Side chains at the interface of a minibinder and an Smr domain protein

A tyrosine stood out from a helix of the target, an Smr domain-containing protein from Bacillota, with an arginine one turn along. Beside them lay a second helical stretch bearing a valine, a leucine and an aspartate. This surface was the site for a minibinder of 90 residues.

Target sequence: MERSWQGIIVLDLHGKNAYQARIAVDAALRRADRGVYRLRVIHGHNRGTVLRDLLSTYAAHEKVLRVAQYNAGTTDLILREM

Starting binder sequence: SDKELVEIAKDAKKGLVAYYASRQAKGKPVPGEEIFDYFEAISEAIREYEETGEISEEIARNLREMYRSFIEHVKRMSPEDREELLRALQ

Structure prediction before any mutation:
């Protein structure tokens, strides 16, 4: 249980467009220190797959090890493997 | 035709995804908002065509408007940033 909240940043992007989402995710990644293992992005699917597709590009970000897409509305950016 | 428009939009989307990924890898600043607006417009046109077999005039008009805004933005980019974008769109 101890790890359930530590090391995870949850970012809620409901209602954001692609530009706003890019700004918010970049800022959250900048804030993530070495204790953060993943950034969980809740983005919904009201804009179809736009935000999901944008988030897939973060596989190239230096802090991101891989992108895990759980469903149409939630994407995790894995920063460290536990 | 709507099919031809969607094929152009798909090619553009691939290029923009590559552009975003390239800038991420290099730690470069966030691109101008107009580029993201164009990315959204092309994604919407592709989705409508795949779901319905056609593109409504409303979506086509928005795509044309976002393309014009995108082109005007590209003209204002530094030569270096513009070259990076155009290379990704090839």
């Amino acid at each position: 249980m101890e790890r359930s909240w530590q090391g995870i940043i949850v970012l809620d992007l409901h209602g954001k467009n692609a530009y706003q989402a890019r700004i918010a995710v970049d800022a959250a990644l900048r804030r993530a220190d070495r204790g953060v293992y993943r950034l969980r992005v809740i983005h919904g699917h009201n804009r179809g797959t736009v935000l999901r597709d944008l988030l897939s590009t973060y596989a190239a970000h230096e802090k991101v090890l891989r992108v895990a897409q759980y469903n149409a509305g939630t994407t995790d950016l894995i920063l460290r493997e536990m | 035709s709507d099919k031809e428009l969607v094929e152009i939009a798909k090619d553009a989307k691939k290029g923009l995804v590559a552009y975003y990924a390239s800038r991420q890898a290099k730690g470069k600043p966030v691109p101008g908002e107009e580029i993201f607006d164009y990315f959204e417009a092309i994604s919407e046109a592709i989705r409508e065509y795949e779901e319905t077999g056609e593109i409504s005039e409303e979506i086509a008009r928005n795509l044309r408007e976002m393309y014009r805004s995108f082109i005007e933005h590209v003209k204002r980019m530094s030569p270096e940033d513009r070259e990076e974008l155009l290379r990704a769109l090839q």

Structures and binding changes alike were computed rather than measured, with each variant judged by how a prediction model scored its interface.

In the starting design, that tyrosine, Y19 of the target, met binder V30 from a loop and binder E33 and F36 from helix 2. Further along helix 2, F39 and E40 reached target V50, and the binder's R47 rested against target G48. The binder's helix 1 set K13 against target D53, Y20 against target L54 and T57, and Q24 against target R22, Y58 and A60. Every substitution was made in the binder, on the best design so far, called the incumbent, and was compared with it.

With E40→R, in helix 2, computed binding went down sharply. The glutamate had lain against target N17, A18 and V50, with a hydrogen bond to the backbone of A18 and a salt bridge to the target's R47. The arginine variant could not be placed reliably on the target. A long, positive side chain probably suited neither the backbone amide nor the nearby arginine. The starting design remained the incumbent.

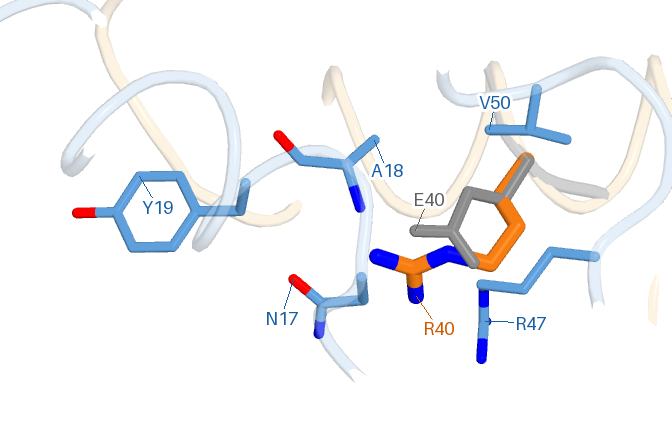
E40→R laid onto the earlier design's pose, with the old side chain in gray, the new one in orange and target N17, A18, Y19, R47 and V50 in blue. Here and below, any dashes link polar atoms that lie close in one sampled model; the text goes by what most predictions agree on, which may be fewer bonds.

M66→K, in helix 3, outperformed the incumbent in silico by a wide margin and was carried forward. Neither methionine nor lysine kept up any contact with the target, and elsewhere binder Q24 lost its hydrogen bond to target Y58. The contacts did not explain the gain, although an effect on the binder's own fold or surface charge was possible.

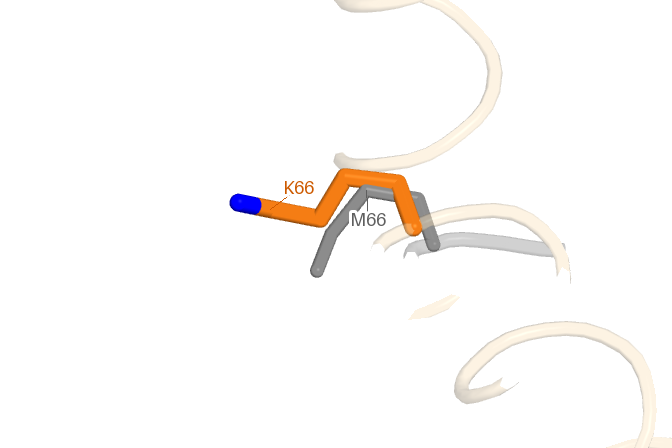
M66→K, with no target residue near enough to be drawn.

Y20→F, in helix 1, was favored by the calculation and joined K66 in the incumbent. Both rings lay against target L54 and T57, so the partners stayed the same while the hydroxyl disappeared. One reading was that this patch accommodated a ring more comfortably without an extra polar group projecting from its tip.

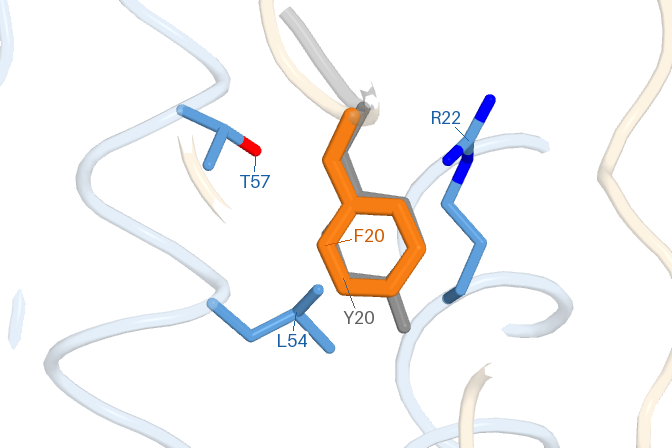
Y20→F beside target R22, L54 and T57.

F39→S, in helix 2, was far inferior by the score. Phenylalanine had covered target V50, whereas serine found no lasting partner. Helix 1 suffered too: binder K13 and F20 lost their packing against target D53 and L54, respectively, and binder Q24 lost a hydrogen bond to target T57. The large nonpolar side chain seemed to help seat both helices.

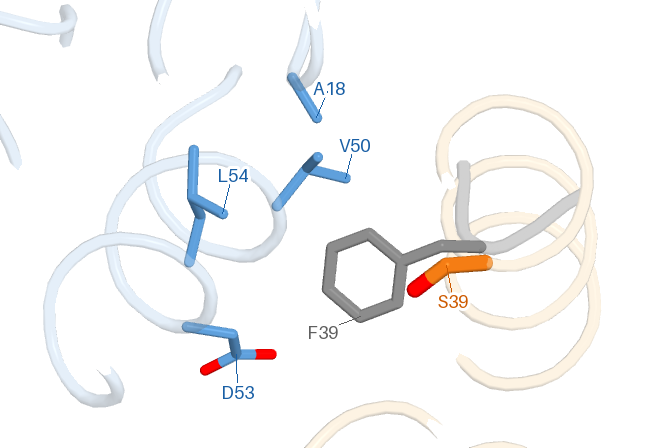
F39→S with target A18, V50, D53 and L54.

The calculation strongly disfavored K13→I, in helix 1. Lysine had lain along target D53 and formed a salt bridge with it, while the shorter, uncharged isoleucine made no consistent contact with the target. Binder F39 picked up a contact with target A18, which apparently could not make up for leaving the aspartate without its partner.

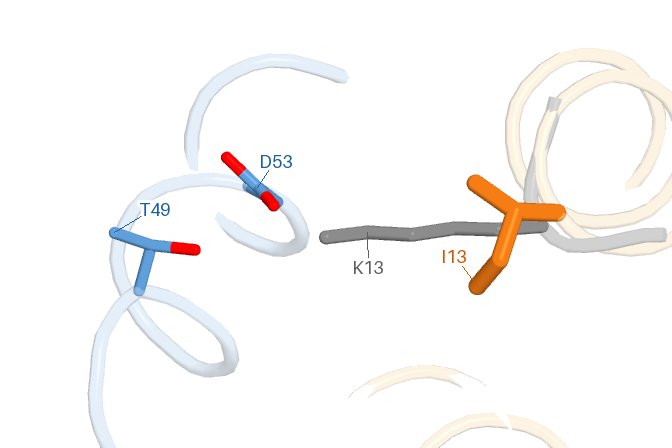
K13→I near target T49 and D53.

K13→H, at the same position, left computed binding about level, and the incumbent kept its lysine. Histidine sat against target D53 and replaced the salt bridge with a hydrogen bond, suggesting that a well-placed donor could suffice. Elsewhere, binder Q24 moved its hydrogen bond from target T57 to Y58 and reached target H61. The backbone of binder K28 gained a hydrogen bond to target R22, while binder V30 came away from target Y19 and R22.

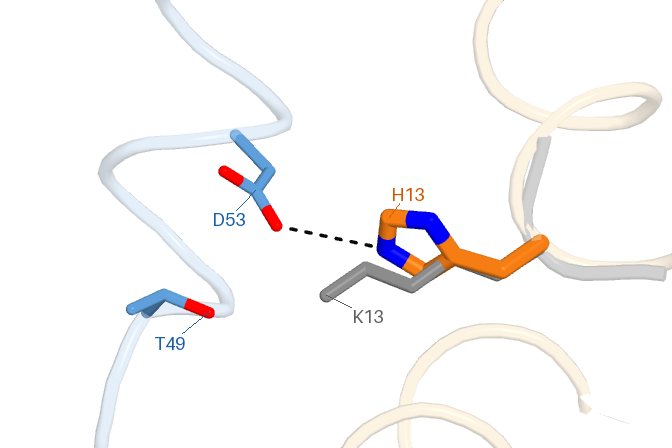
K13→H near target T49 and D53.

F36→W, in helix 2, greatly underperformed in silico. Phenylalanine had nestled among target A18, Y19, R22 and L54, spanning both helical stretches of the site. With tryptophan, the prediction settled on no dependable arrangement of the complex. The larger double ring was probably too bulky for that space.

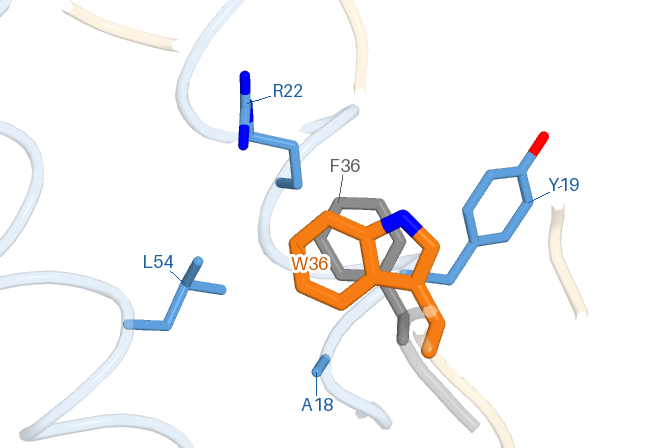
F36→W among target A18, Y19, R22 and L54.

K13→R, back in helix 1, sent computed binding down steeply. Arginine preserved the salt bridge to target D53 but lacked lysine's close packing against it. The shifts around binder Q24, K28 and V30 matched those seen with the tolerated histidine, so they could hardly explain the loss alone. A positive charge was evidently insufficient, and the position seemed to need a snug fit together with a polar bond.

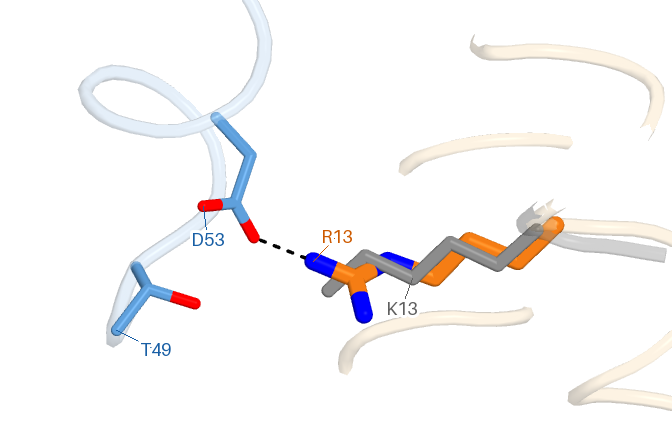
K13→R near target T49 and D53.

F36→V was heavily disfavored by the calculation. Valine still touched target A18 and Y19 but fell short of R22 and L54, which the phenylalanine had reached. Binder A21, Q24 and F39 also lost their packing against target T57, R22 and V50, respectively. With both a larger and a smaller residue faring poorly, this hollow appeared closely matched to a phenyl ring.

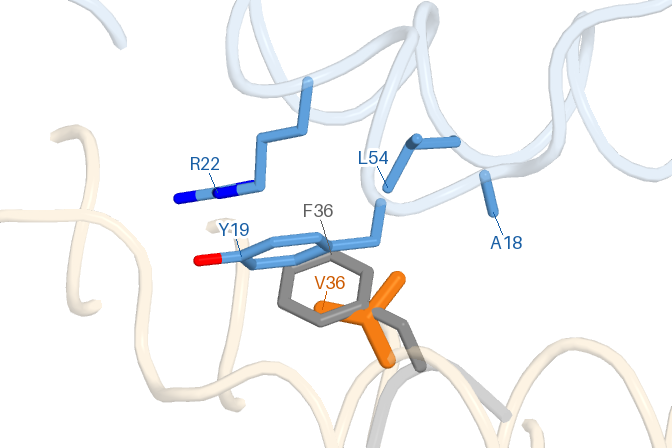
F36→V among target A18, Y19, R22 and L54.

E40→R, now made on the incumbent carrying F20 and K66, was again far inferior by the score. Here the glutamate had contacted target N17 and V50 and hydrogen-bonded to the backbone of A18, and the arginine variant once more had no trustworthy placement. This incumbent showed no salt bridge to the target's R47, which hinted that the backbone bond and the local fit mattered in themselves.

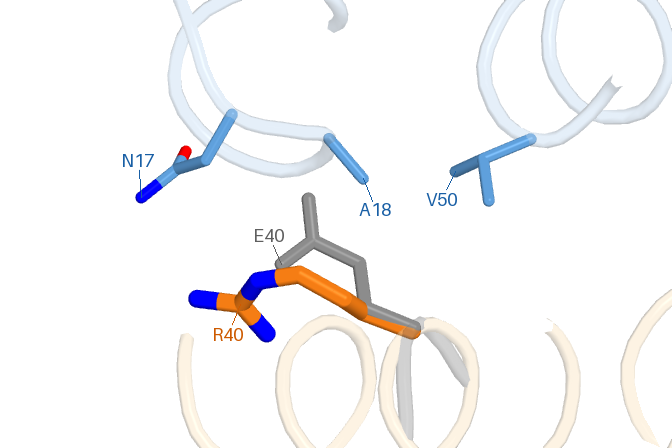
E40→R laid onto the earlier design's pose, with target N17, A18 and V50.

E33→G, in helix 2, underperformed badly in silico. Glutamate had leaned on target Y19, and with glycine the binder's position on the target became uncertain. Removing the side chain may have uncovered the tyrosine, and glycine's flexibility may also have loosened the helix. This variant could not separate those effects.

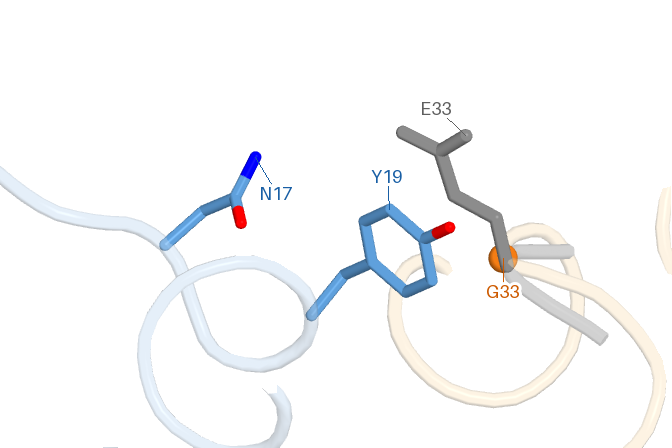
E33→G next to target N17 and Y19.

In the binder's loop, V30→Q brought computed binding down a long way. Valine had fitted against target Y19, R22 and I23, whereas glutamine only grazed R22, I23 and D26. Binder Q24 gained a contact with target H61, but target T57 lost both its hydrogen bond to that glutamine and its contact with binder A21. A compact nonpolar group likely matched the tyrosine and isoleucine better than a flexible amide did.

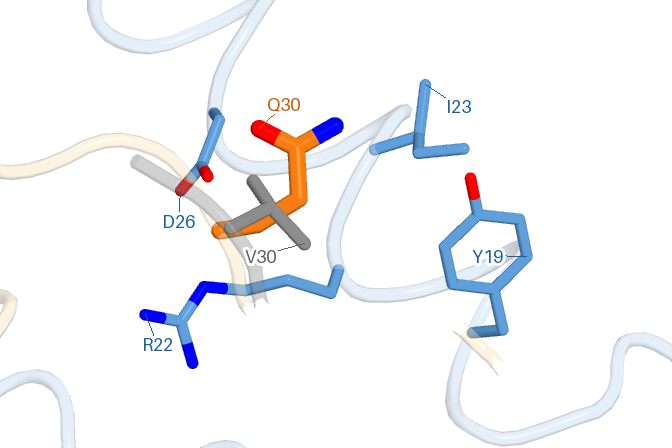
V30→Q facing target Y19, R22, I23 and D26.

F20→H, in helix 1, roughly tied with the incumbent by the score, so phenylalanine stayed. Histidine kept the contacts with target L54 and T57. Binder K13 gained a hydrogen bond to target T49, while binder Q24 lost its contact with target R22 and its hydrogen bond to T57. Since a polar ring was tolerated, tyrosine's earlier disadvantage probably came from its length or the placement of its hydroxyl more than from polarity itself.

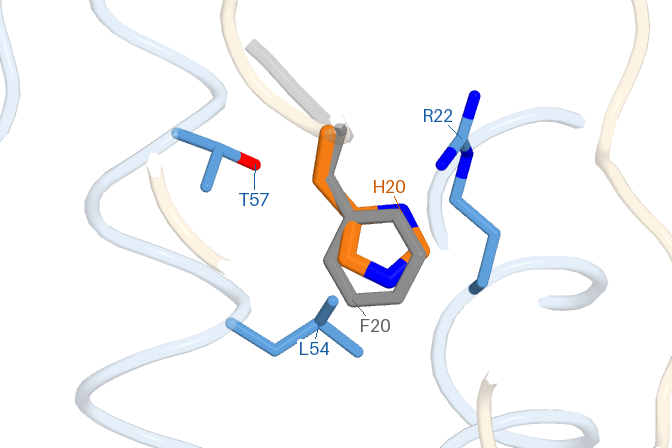
F20→H beside target R22, L54 and T57.

V17→L, also in helix 1, outperformed the incumbent in silico and was retained. Valine had only brushed target T57, but leucine settled against both D53 and T57, and binder F39 gained a contact with target A18. The extra carbon seemed to give enough reach to close a gap between binder positions 13 and 20. Leucine's greater preference for helices may have contributed.

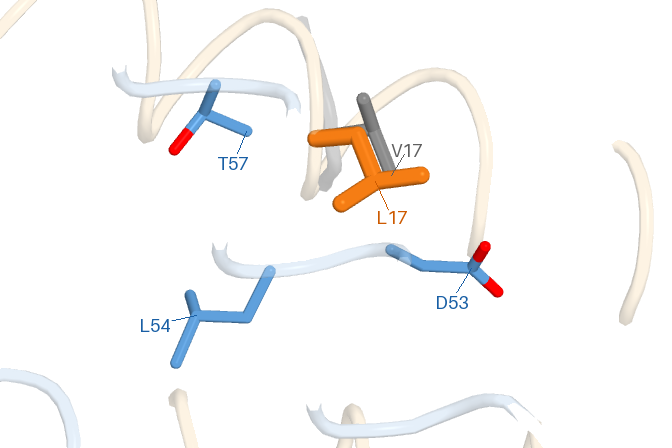
V17→L opposite target D53, L54 and T57.

The calculation was indifferent to R47→N in the binder's helix 2, and the substitution was not kept. Arginine had rested on target G48, while asparagine made only glancing contact with the target's R47, G48 and T49. The packing at this edge of the site appeared to contribute little.

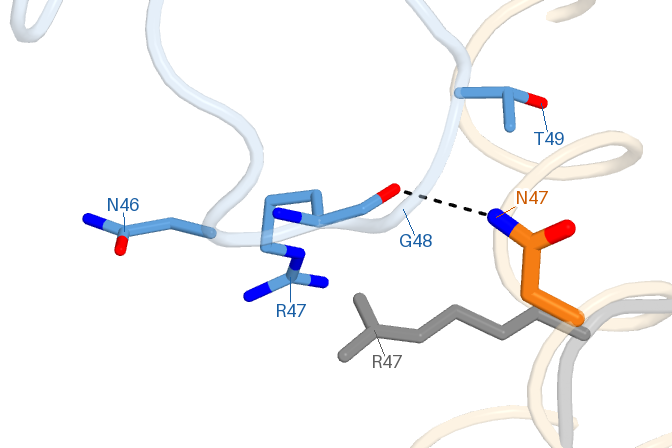
Binder R47→N near the target's N46, R47, G48 and T49.

With E33→W, in helix 2, computed binding was essentially unchanged, and glutamate stayed in place. Tryptophan lay against target Y19 as glutamate had. The negative charge therefore seemed dispensable, and offering the tyrosine a large aromatic neighbor brought no evident advantage.

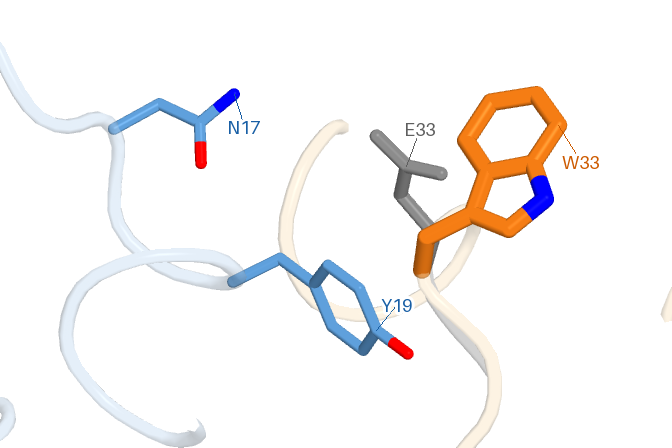
E33→W next to target N17 and Y19.

E33→V performed on a par with the incumbent in silico and was set aside. Valine also maintained the contact with target Y19, although binder F36 lost touch with target L54. Acidic, aromatic and small branched residues had now all served here, while glycine, on an earlier incumbent, had not. Having a side chain appeared to matter more than its identity.

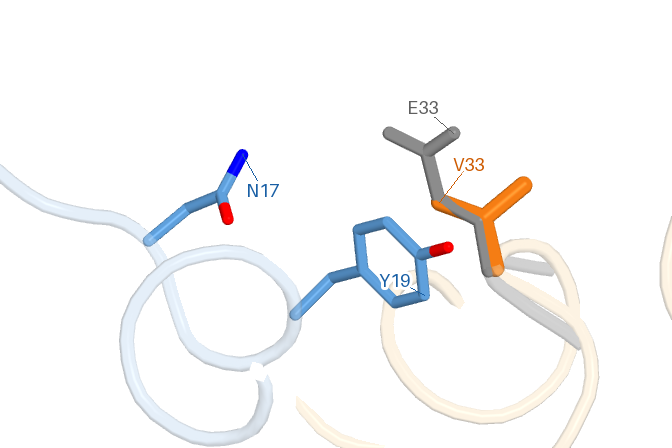
E33→V next to target N17 and Y19.

A21→K, in helix 1, was neither favored nor disfavored by the calculation, so alanine remained. Lysine kept alanine's contact with target T57 and extended to A60, while binder E40 lost its packing against target A18. There was evidently room for a longer residue, but the added reach yielded no net predicted benefit.

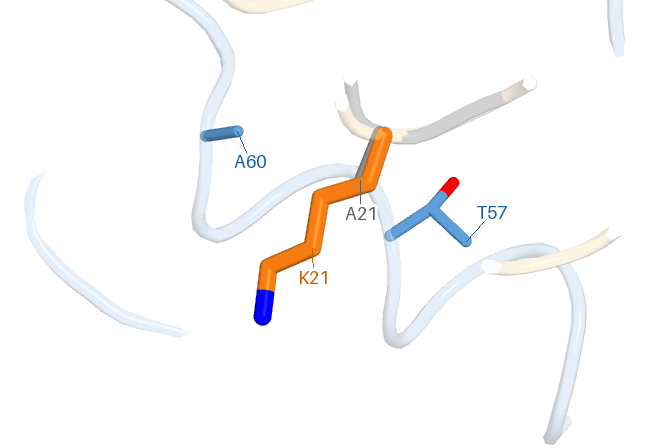
A21→K alongside target T57 and A60.

Q24→L, a turn further along helix 1, was superior by the score and entered the incumbent. Glutamine had contacted target R22, Y58, A60 and H61. Leucine kept R22, Y58 and H61 and exchanged A60 for T57. The glutamine's hydrogen bonds had come and gone across earlier variants, and it made none to the target just before this substitution. A nonpolar side chain plausibly made better use of the neighboring rings and the arginine's hydrocarbon stem.

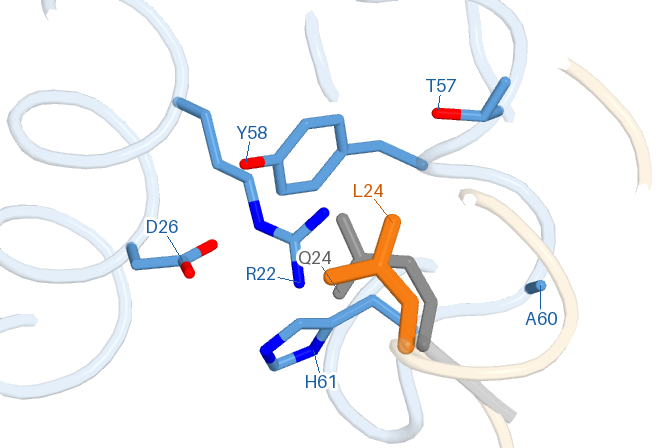
Q24→L amid target R22, D26, T57, Y58, A60 and H61.

The best design overall thus carried V17→L + Y20→F + Q24→L + M66→K. It far outperformed the starting design in silico, and its interface was predicted with confidence.

Final binder sequence: SDKELVEIAKDAKKGLLAYFASRLAKGKPVPGEEIFDYFEAISEAIREYEETGEISEEIARNLREKYRSFIEHVKRMSPEDREELLRALQ

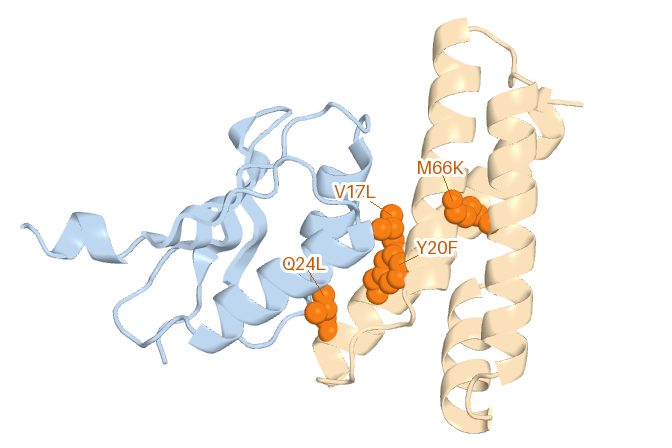
The whole final complex, with the target in pale blue, the binder in pale orange and the side chains that differ from the start as orange spheres.

Taken together, the predictions favored a binder with a closely fitted nonpolar center. Binder F36 spanned target A18, Y19, R22 and L54, binder F39 covered target A18 and V50, and the compact V30 met target Y19, R22 and I23. Along helix 1 they favored leucines at positions 17 and 24, with phenylalanine or histidine at 20, all gathered around target T57. Lysine was strongly preferred to methionine at binder position 66, for reasons the interface did not reveal.

Around that center, the predictions favored specific polar partners: glutamate at binder position 40 for the target's A18 backbone and R47, and lysine or histidine at binder position 13 for target D53. Binder positions 21, 33 and 47 allowed more freedom, provided that 33 kept a side chain against target Y19. By the calculation, the choices to avoid in the binder were arginine at 40, isoleucine or arginine at 13, glycine at 33, a polar replacement such as glutamine at 30 or serine at 39, and a side chain at 36 as large as tryptophan or as small as valine.